Engineer: The target is an ArsR family transcriptional regulator from Phaeodactylibacter: MHTWNTIKAVNTNKLDQAIDILETLQQPRSARILKYLKEHERGALLDLALCLRMATEELEQQLELLCQSRVISRHDDVYGCYYTLNAVRLKYAGKVARGLAAFYRE

The starting nanobody, numbered sequentially along its chain, is: EVQLQASGGGLVQAGGSLRLSCAASRSELRYYPMGWYRQAPGKQRELVASIGIYGITEYPDSVKGRFAISRDNAENTVYLQMNSLKPEDTAVYYCNTINSKFEEFWGQGTQVTVSS

Computed backbone of the complex, before any changes:
């Protein structure tokens, strides 16, 4: 017989990762960045700055948070740096969120 | 220090077309994104087109399908082709860019007037 504490312990790492991703995604500035990257395979730093009209410090901070959660990846080329979306990571967070919702509806 | 010169504005009848140009000097545009904005009297300046370093274009729904931005790196110029113009497109149009220090540079505006 599994106890609630055992179920909670098994899901804690996955839940913590999913919560971190979801909290990042709920920030309005992150959503704008992610929408751009979903529609276009890559986003150059200067392209994001011009298109999204974010203050420099805010843009760099949001990009760093998204990189830390591994929702996006940073790359370098001859034009500077650019970012790509990690679709696998986002699908993972969605699976965990749906699983959690199904668990509580039992 | 990049300098931008916007041109090509004028008076045009509804349903007509116009092509704006934004010529740059003192920098190569191929390394920087470019945007076109417009501002009608009493309204806030709004983005109508942008083109990124890799050629990715963005348009708001109000002009999507009617406006097209393009860049000619050999001419160091960005164009805005405006088709199926409407009276609500009447505005002063500006081009801009941003450099690696995140400093914005704006061209002088060019007036576009669409009459019925």
């Amino acid at each position: 017989m599994h106890t609630w504490n055992t179920i909670k312990a098994v899901n804690t790492n996955k839940l913590d990762q999913a919560i971190d991703i979801l909290e990042t995604l709920q920030q309005p500035r992150s959503a704008r960045i992610l929408k751009y990257l979903k529609e276009h395979e890559r986003g150059a730093l200067l392209d994001l700055a011009l298109c999204l009209r974010m203050a420099t410090e805010e843009l760099e901070q949001q990009l760093e948070l998204l990189c830390q959660s591994r929702v996006i990846s940073r790359h370098d080329d001859v034009y500077g740096c650019y970012y790509t979306l990690n679709a696998v990571r986002l699908k993972y967070a969605g699976k965990v969120a749906r699983g959690l919702a199904a668990f509580y509806r039992e | 220090e990049v300098q931008l010169q916007a041109s090509g504005g004028g008076l045009v009848q509804a349903g007509g077309s116009l092509r704006l140009s934004c010529a740059a000097s003192r920098s190569e545009l191929r390394y920087y994104p470019m945007g076109w904005y417009r501002q009608a009297p009493g309204k806030q300046r709004e983005l109508v087109a942008s083109i990124g370093i890799y050629g990715i274009t963005e348009y708001p729904d109000s002009v999507k399908g009617r406006f097209a931005i393009s860049r000619d790196n050999a001419e160091n110029t960005v164009y805005l082709q405006m088709n199926s113009l409407k009276p609500e497109d009447t505005a002063v149009y500006y081009c801009n860019t941003i450099n690696s220090k995140f400093e914005e540079f704006w061209g002088q505006g060019t007036q576009v007037t669409v009459s019925s």

Analyst: All structures and changes in binding here are predictions, not measurements.

Engineer: The first step makes binder edits Y32→N and I56→V. Y32 rests against target L46, and I56 against target H40. Is binding weaker or stronger?

Analyst: Neither, by prediction, so the parent sequence stays. N32 only grazes L46, while V56 still meets H40, suggesting that neither larger side chain is essential.

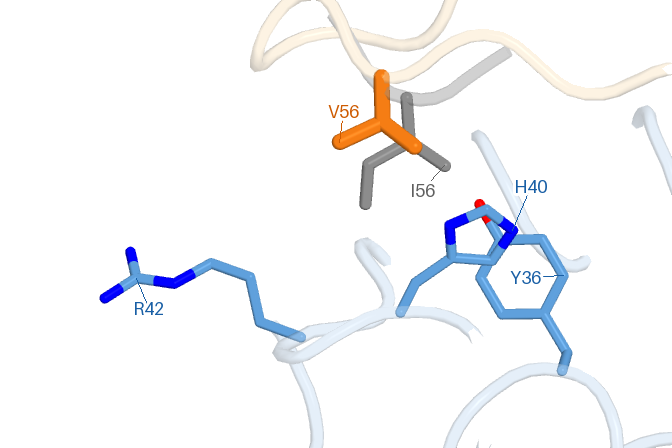
Binder edit I56→V is shown with the old side chain gray, the new one orange, and target Y36, H40 and R42 blue. The close-ups each come from a single predicted structure, whose polar contacts are dashed; the text goes by what most predictions agree on, which may be fewer bonds.

Engineer: In CDR2, G52 brushes target D47, while I53 contacts target D47 and Y79 and hydrogen-bonds to D47 through its backbone. Do G52→M and I53→K make a better binder?

Analyst: No, a worse one is predicted, with no reliable pose. Methionine may crowd the loop, or lysine may pack less well.

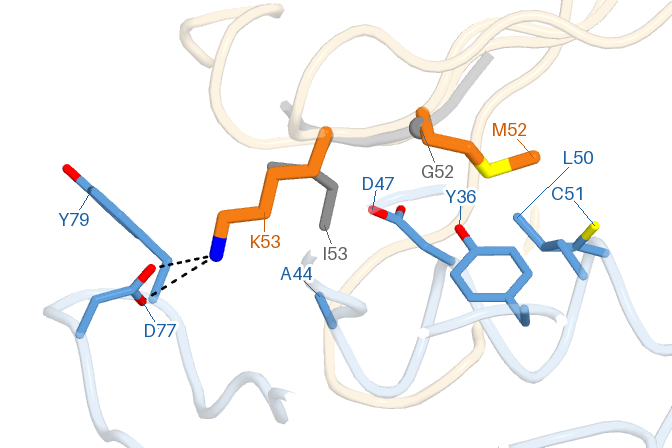
G52→M and I53→K appear with target A44, D47 and Y79.

Engineer: Binder S50 grazes target C51, and F102 lies against target L45, L46, A49 and T56. Is S50→T with F102→N worth synthesizing for tighter binding?

Analyst: Likely yes: predicted binding improves, making this the parent sequence. T50 meets target L50. N102 contacts target A55 and T56, and both N102 and binder S100 hydrogen-bond to T56. Either the added methyl group or the polar bonds could help.

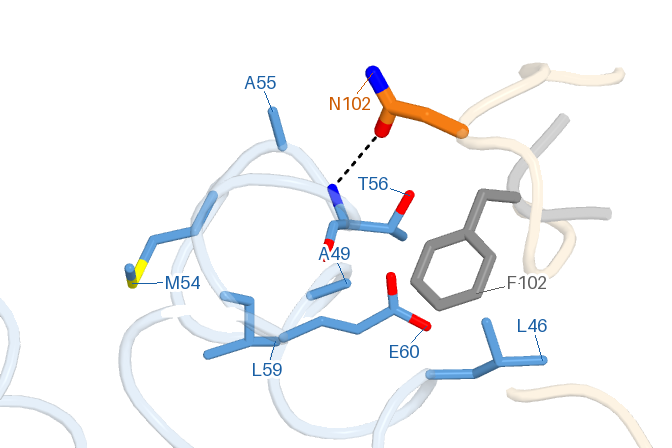
F102→N appears with target L46, A55 and T56.

Engineer: Binder Y31 leans on target Y79, and I56 on target H40. Does Y31→R with I56→L beat the parent sequence?

Analyst: No, it is predicted to be poorer. Its placement is uncertain, but losing an aromatic partner for Y79 may matter.

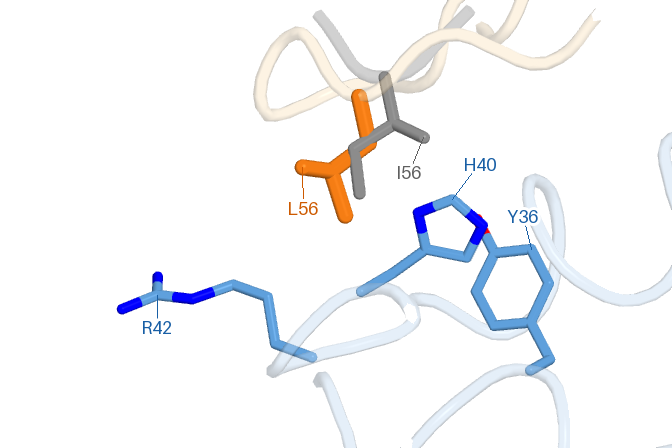
I56→L appears with target Y36, H40 and R42.

Engineer: Binder G35 hardly reaches target L50, and N102 engages target A55 and T56. Would G35→R with N102→L make binding worse or better?

Analyst: Neither, as modelled. R35 contacts L50 but nears the like-charged target R53. L102 trades hydrogen bonds for packing against target A49, R53, M54 and A55. Gains and losses may cancel.

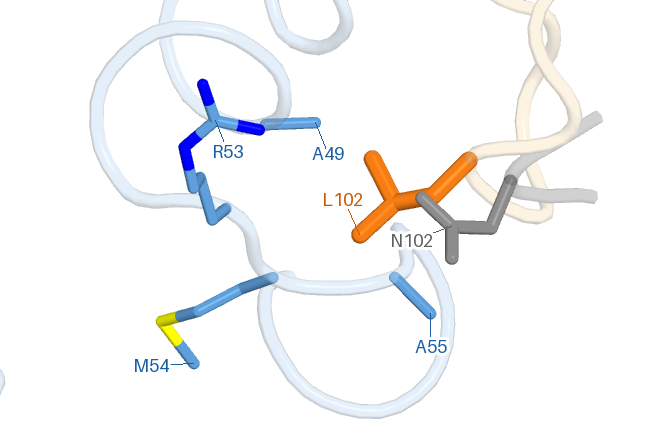
N102→L appears with target A49, R53, M54 and A55, the old binder overlaid on the new pose.

Engineer: Binder I53 holds target D47 and Y79, and N102 bonds to target T56. Is I53→N with N102→Y a downgrade?

Analyst: Yes, a large predicted downgrade, without a dependable pose. Asparagine may sacrifice hydrophobic packing against Y79, though the bulky tyrosine could contribute.

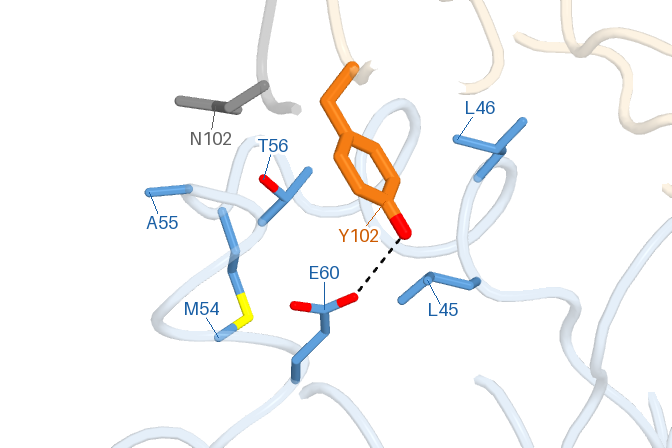
N102→Y appears with target L46, A55 and T56.

Engineer: In CDR3, I98 contacts target L50, and N99 skims target L46 and T56. Weaker or stronger with I98→L and N99→Y?

Analyst: Far weaker, by prediction. No convincing arrangement emerges; altered branching or an added ring may distort the loop.

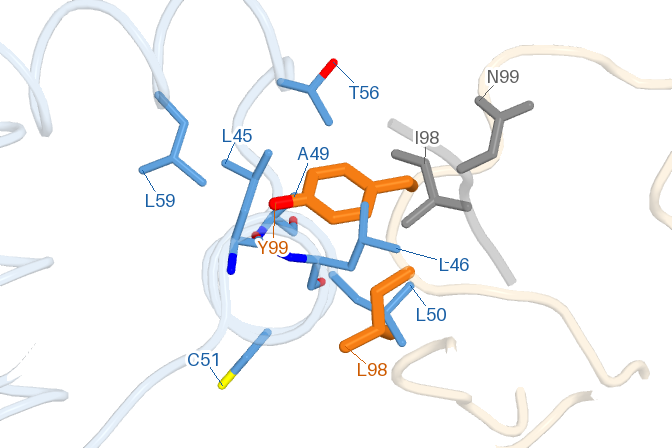
I98→L and N99→Y are overlaid on the earlier pose with target L46, L50 and T56.

Engineer: Binder G52 and I53 sit by target D47, with I53 also against target Y79. Do G52→P and I53→S improve the binder?

Analyst: No, it is predicted to be worse, and its pose is unresolved. Proline may restrict the backbone, while serine offers little hydrophobic surface.

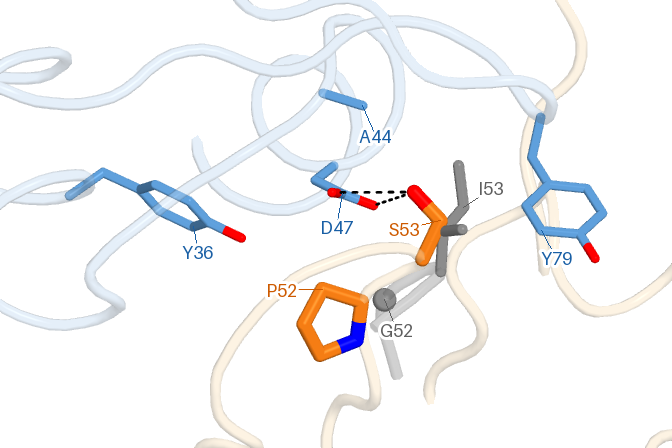
G52→P and I53→S appear with target A44, D47 and Y79.

Engineer: Binder Y31 contacts target Y79, and N102 target A55 and T56. Is Y31→F with N102→F worth making?

Analyst: Probably not; predicted binding looks unchanged. F31 still meets Y79, so the hydroxyl seems dispensable. F102 covers target L45, L46, A49, T56 and E60, perhaps offsetting the lost hydrogen bonds.

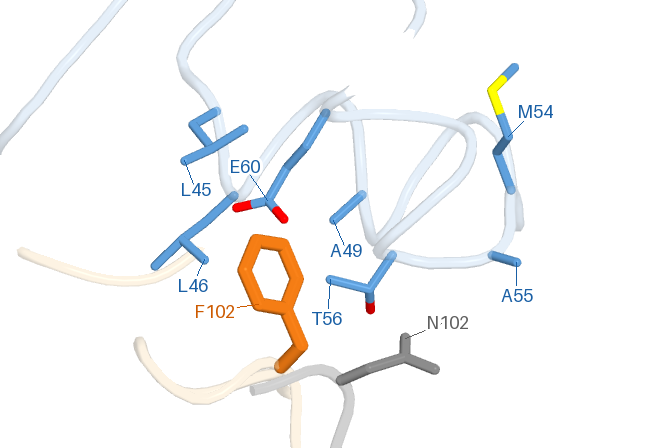
N102→F appears with target L45, L46, A49, T56 and E60.

Engineer: Binder I53 lies against target D47 and Y79, and N96 grazes target L50. Is I53→E with N96→Y better than the parent sequence?

Analyst: No, it is predicted to be far poorer, with no trustworthy pose. Glutamate may repel D47, and tyrosine may not fit.

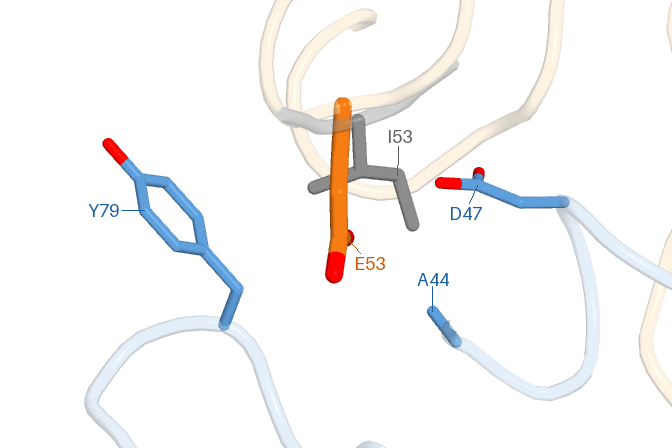
I53→E is overlaid on the earlier pose with target A44, D47 and Y79.

Engineer: Binder E58 hydrogen-bonds to target H40, contacts target C51 and sits near target E39. Binder S100 makes a backbone hydrogen bond to target T56. Would E58→R with S100→A be worse or better?

Analyst: Far worse, as computed, and the pose is uncertain. Arginine could attract E39, but disrupting the H40 bond may cost more. Alanine's share is unknown.

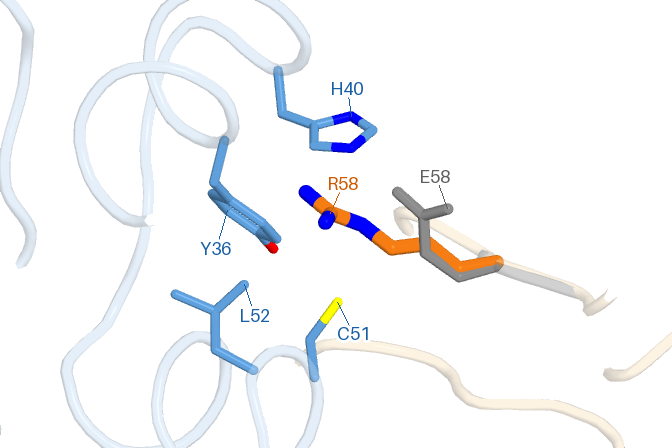
E58→R is overlaid on the earlier pose with target Y36, H40 and C51.

Engineer: Binder I56 meets target H40, and N99 skims target L46 and T56. Is I56→T with N99→T a downgrade?

Analyst: No, the prediction is essentially a lateral move. Both threonines keep those contacts, which may explain the tolerance, although binder N102 loses a hydrogen bond.

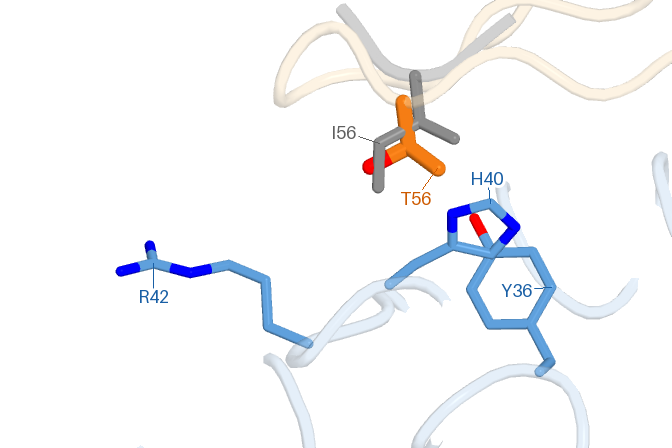
I56→T appears with target Y36, H40 and R42.

Engineer: Binder E58 engages target H40 and C51, while E104 now has no stable contact. Weaker or stronger with E58→D and E104→Y?

Analyst: Stronger, by prediction, and this becomes the parent sequence. D58 preserves those contacts, Y104 reaches target L50, and binder I56 adds target R42. Covering the leucine with a ring may help, but neither edit is isolated.

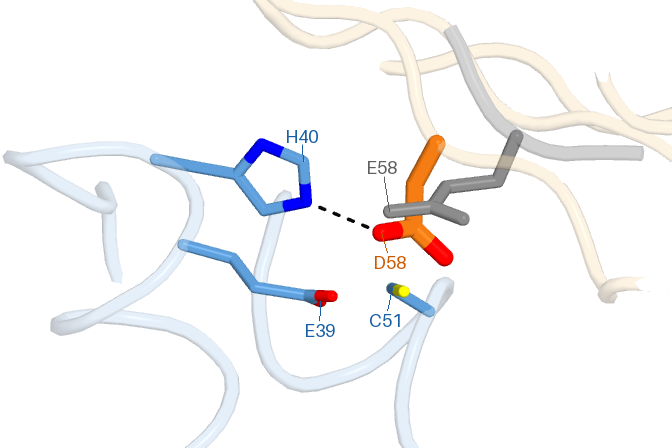
E58→D appears with target E39, H40 and C51.

Engineer: Binder P33 nestles against target L46, D47 and L50, and N99 brushes target L46 and T56. Do P33→M and N99→L make a better binder?

Analyst: No, a far worse one is predicted, without a reliable pose. Compact proline may fit this helix better than methionine, though the leucine could also hurt.

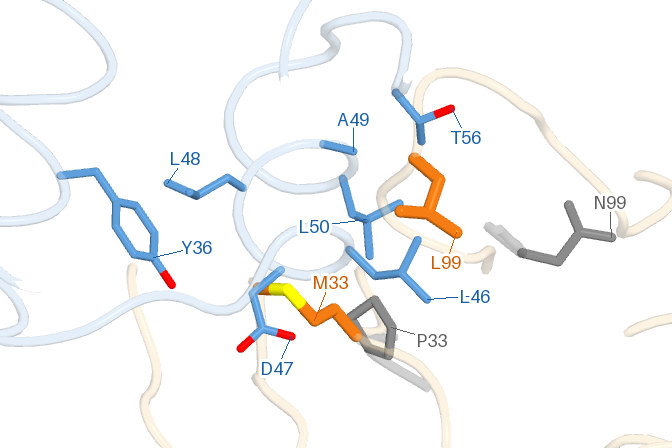
P33→M and N99→L are overlaid on the earlier pose with target L46, D47, L50 and T56.

Engineer: Binder G35 grazes target L50. Binder Y54 contacts target R42, D77, Y79 and Y82, hydrogen-bonding to D77. Is G35→I with Y54→E worth synthesizing?

Analyst: No, it is expected to bind worse. I35 meets L50, and E54 forms a salt bridge with R42 and a backbone hydrogen bond to target D47. These apparently cannot replace tyrosine's contacts.

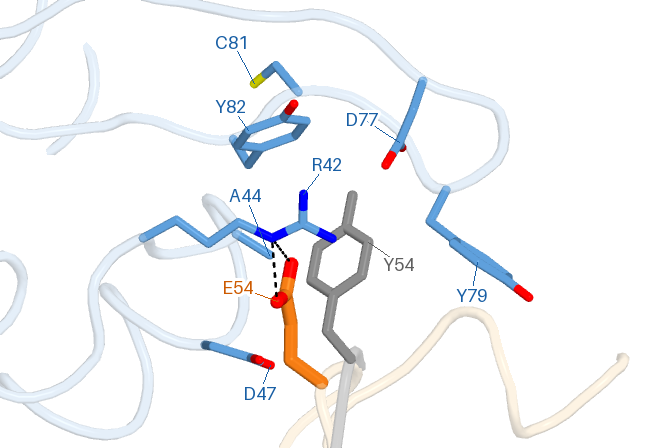
Y54→E appears with target R42, D47, D77 and Y79.

Engineer: Binder E28 has no lasting contact, and I56 rests on target H40 and R42. Does E28→D with I56→A beat the parent sequence?

Analyst: Yes, it is predicted to be far better and becomes the parent sequence. D28 remains out of steady contact, A56 keeps only H40, and binder R30 gains target Y79. The loops may settle differently, but the contacts don't explain so large a gain.

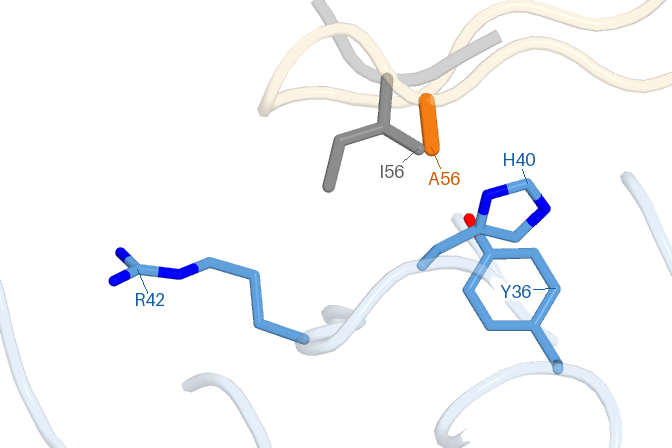
I56→A appears with target Y36, H40 and R42.

Engineer: Binder Y31 and Y54 both contact target Y79, and Y54 also engages target R42, D77 and Y82. Is Y31→R with Y54→L a downgrade?

Analyst: Yes, a predicted downgrade. R31 only brushes target L46. L54 meets target R42, G43 and Y82, with a backbone bond to target D47. Binder positions 30, 31 and 54 all lose Y79, which, with the missing D77 bond, probably explains it.

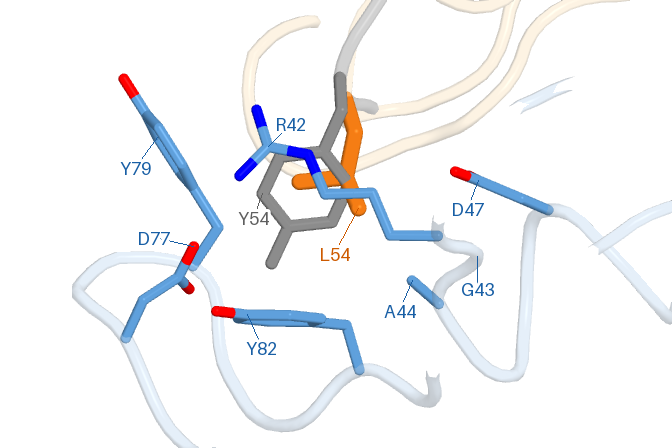
Y54→L appears with target R42, D77, Y79 and Y82.

Engineer: Which design is best overall?

Analyst: The one carrying E28→D, S50→T, I56→A, E58→D, F102→N and E104→Y. It is predicted to bind far better than the start, with moderate confidence in its interface: EVQLQASGGGLVQAGGSLRLSCAASRSDLRYYPMGWYRQAPGKQRELVATIGIYGATDYPDSVKGRFAISRDNAENTVYLQMNSLKPEDTAVYYCNTINSKNEYFWGQGTQVTVSS

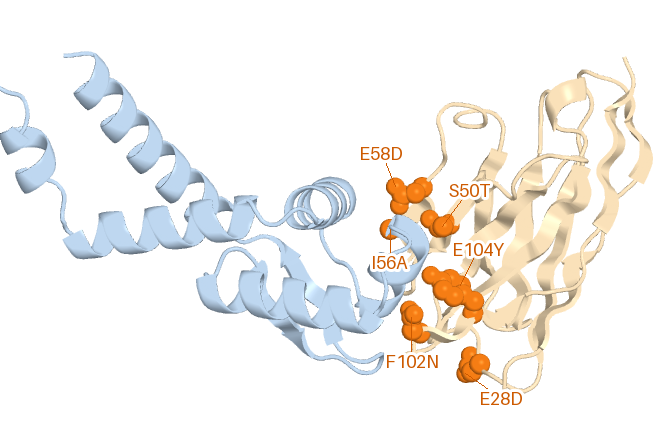
The final complex shows the target pale blue, the binder pale orange, and side chains changed from the start as orange spheres.

Engineer: What does this target want from a binder?

Analyst: The predictions favor hydrophobic cover for the target helix bearing L46 and L50, supplied by binder P33, T50, I98 and Y104. Around target Y79, they favor an aromatic at binder position 31, I53 beside a glycine, and Y54 bonding to target D77. Target H40 suits an acid at binder position 58 and tolerates a small residue at 56. Near target T56, binder position 102 accepts either hydrogen-bonding asparagine or hydrophobic leucine or phenylalanine.

They discourage polar or charged replacements for binder I53, losing the rings at 31 or 54, reversing the charge at 58, and adding bulk at 33, 52, 96 or 99. Because every step pairs two edits, these preferences for single positions remain inferences.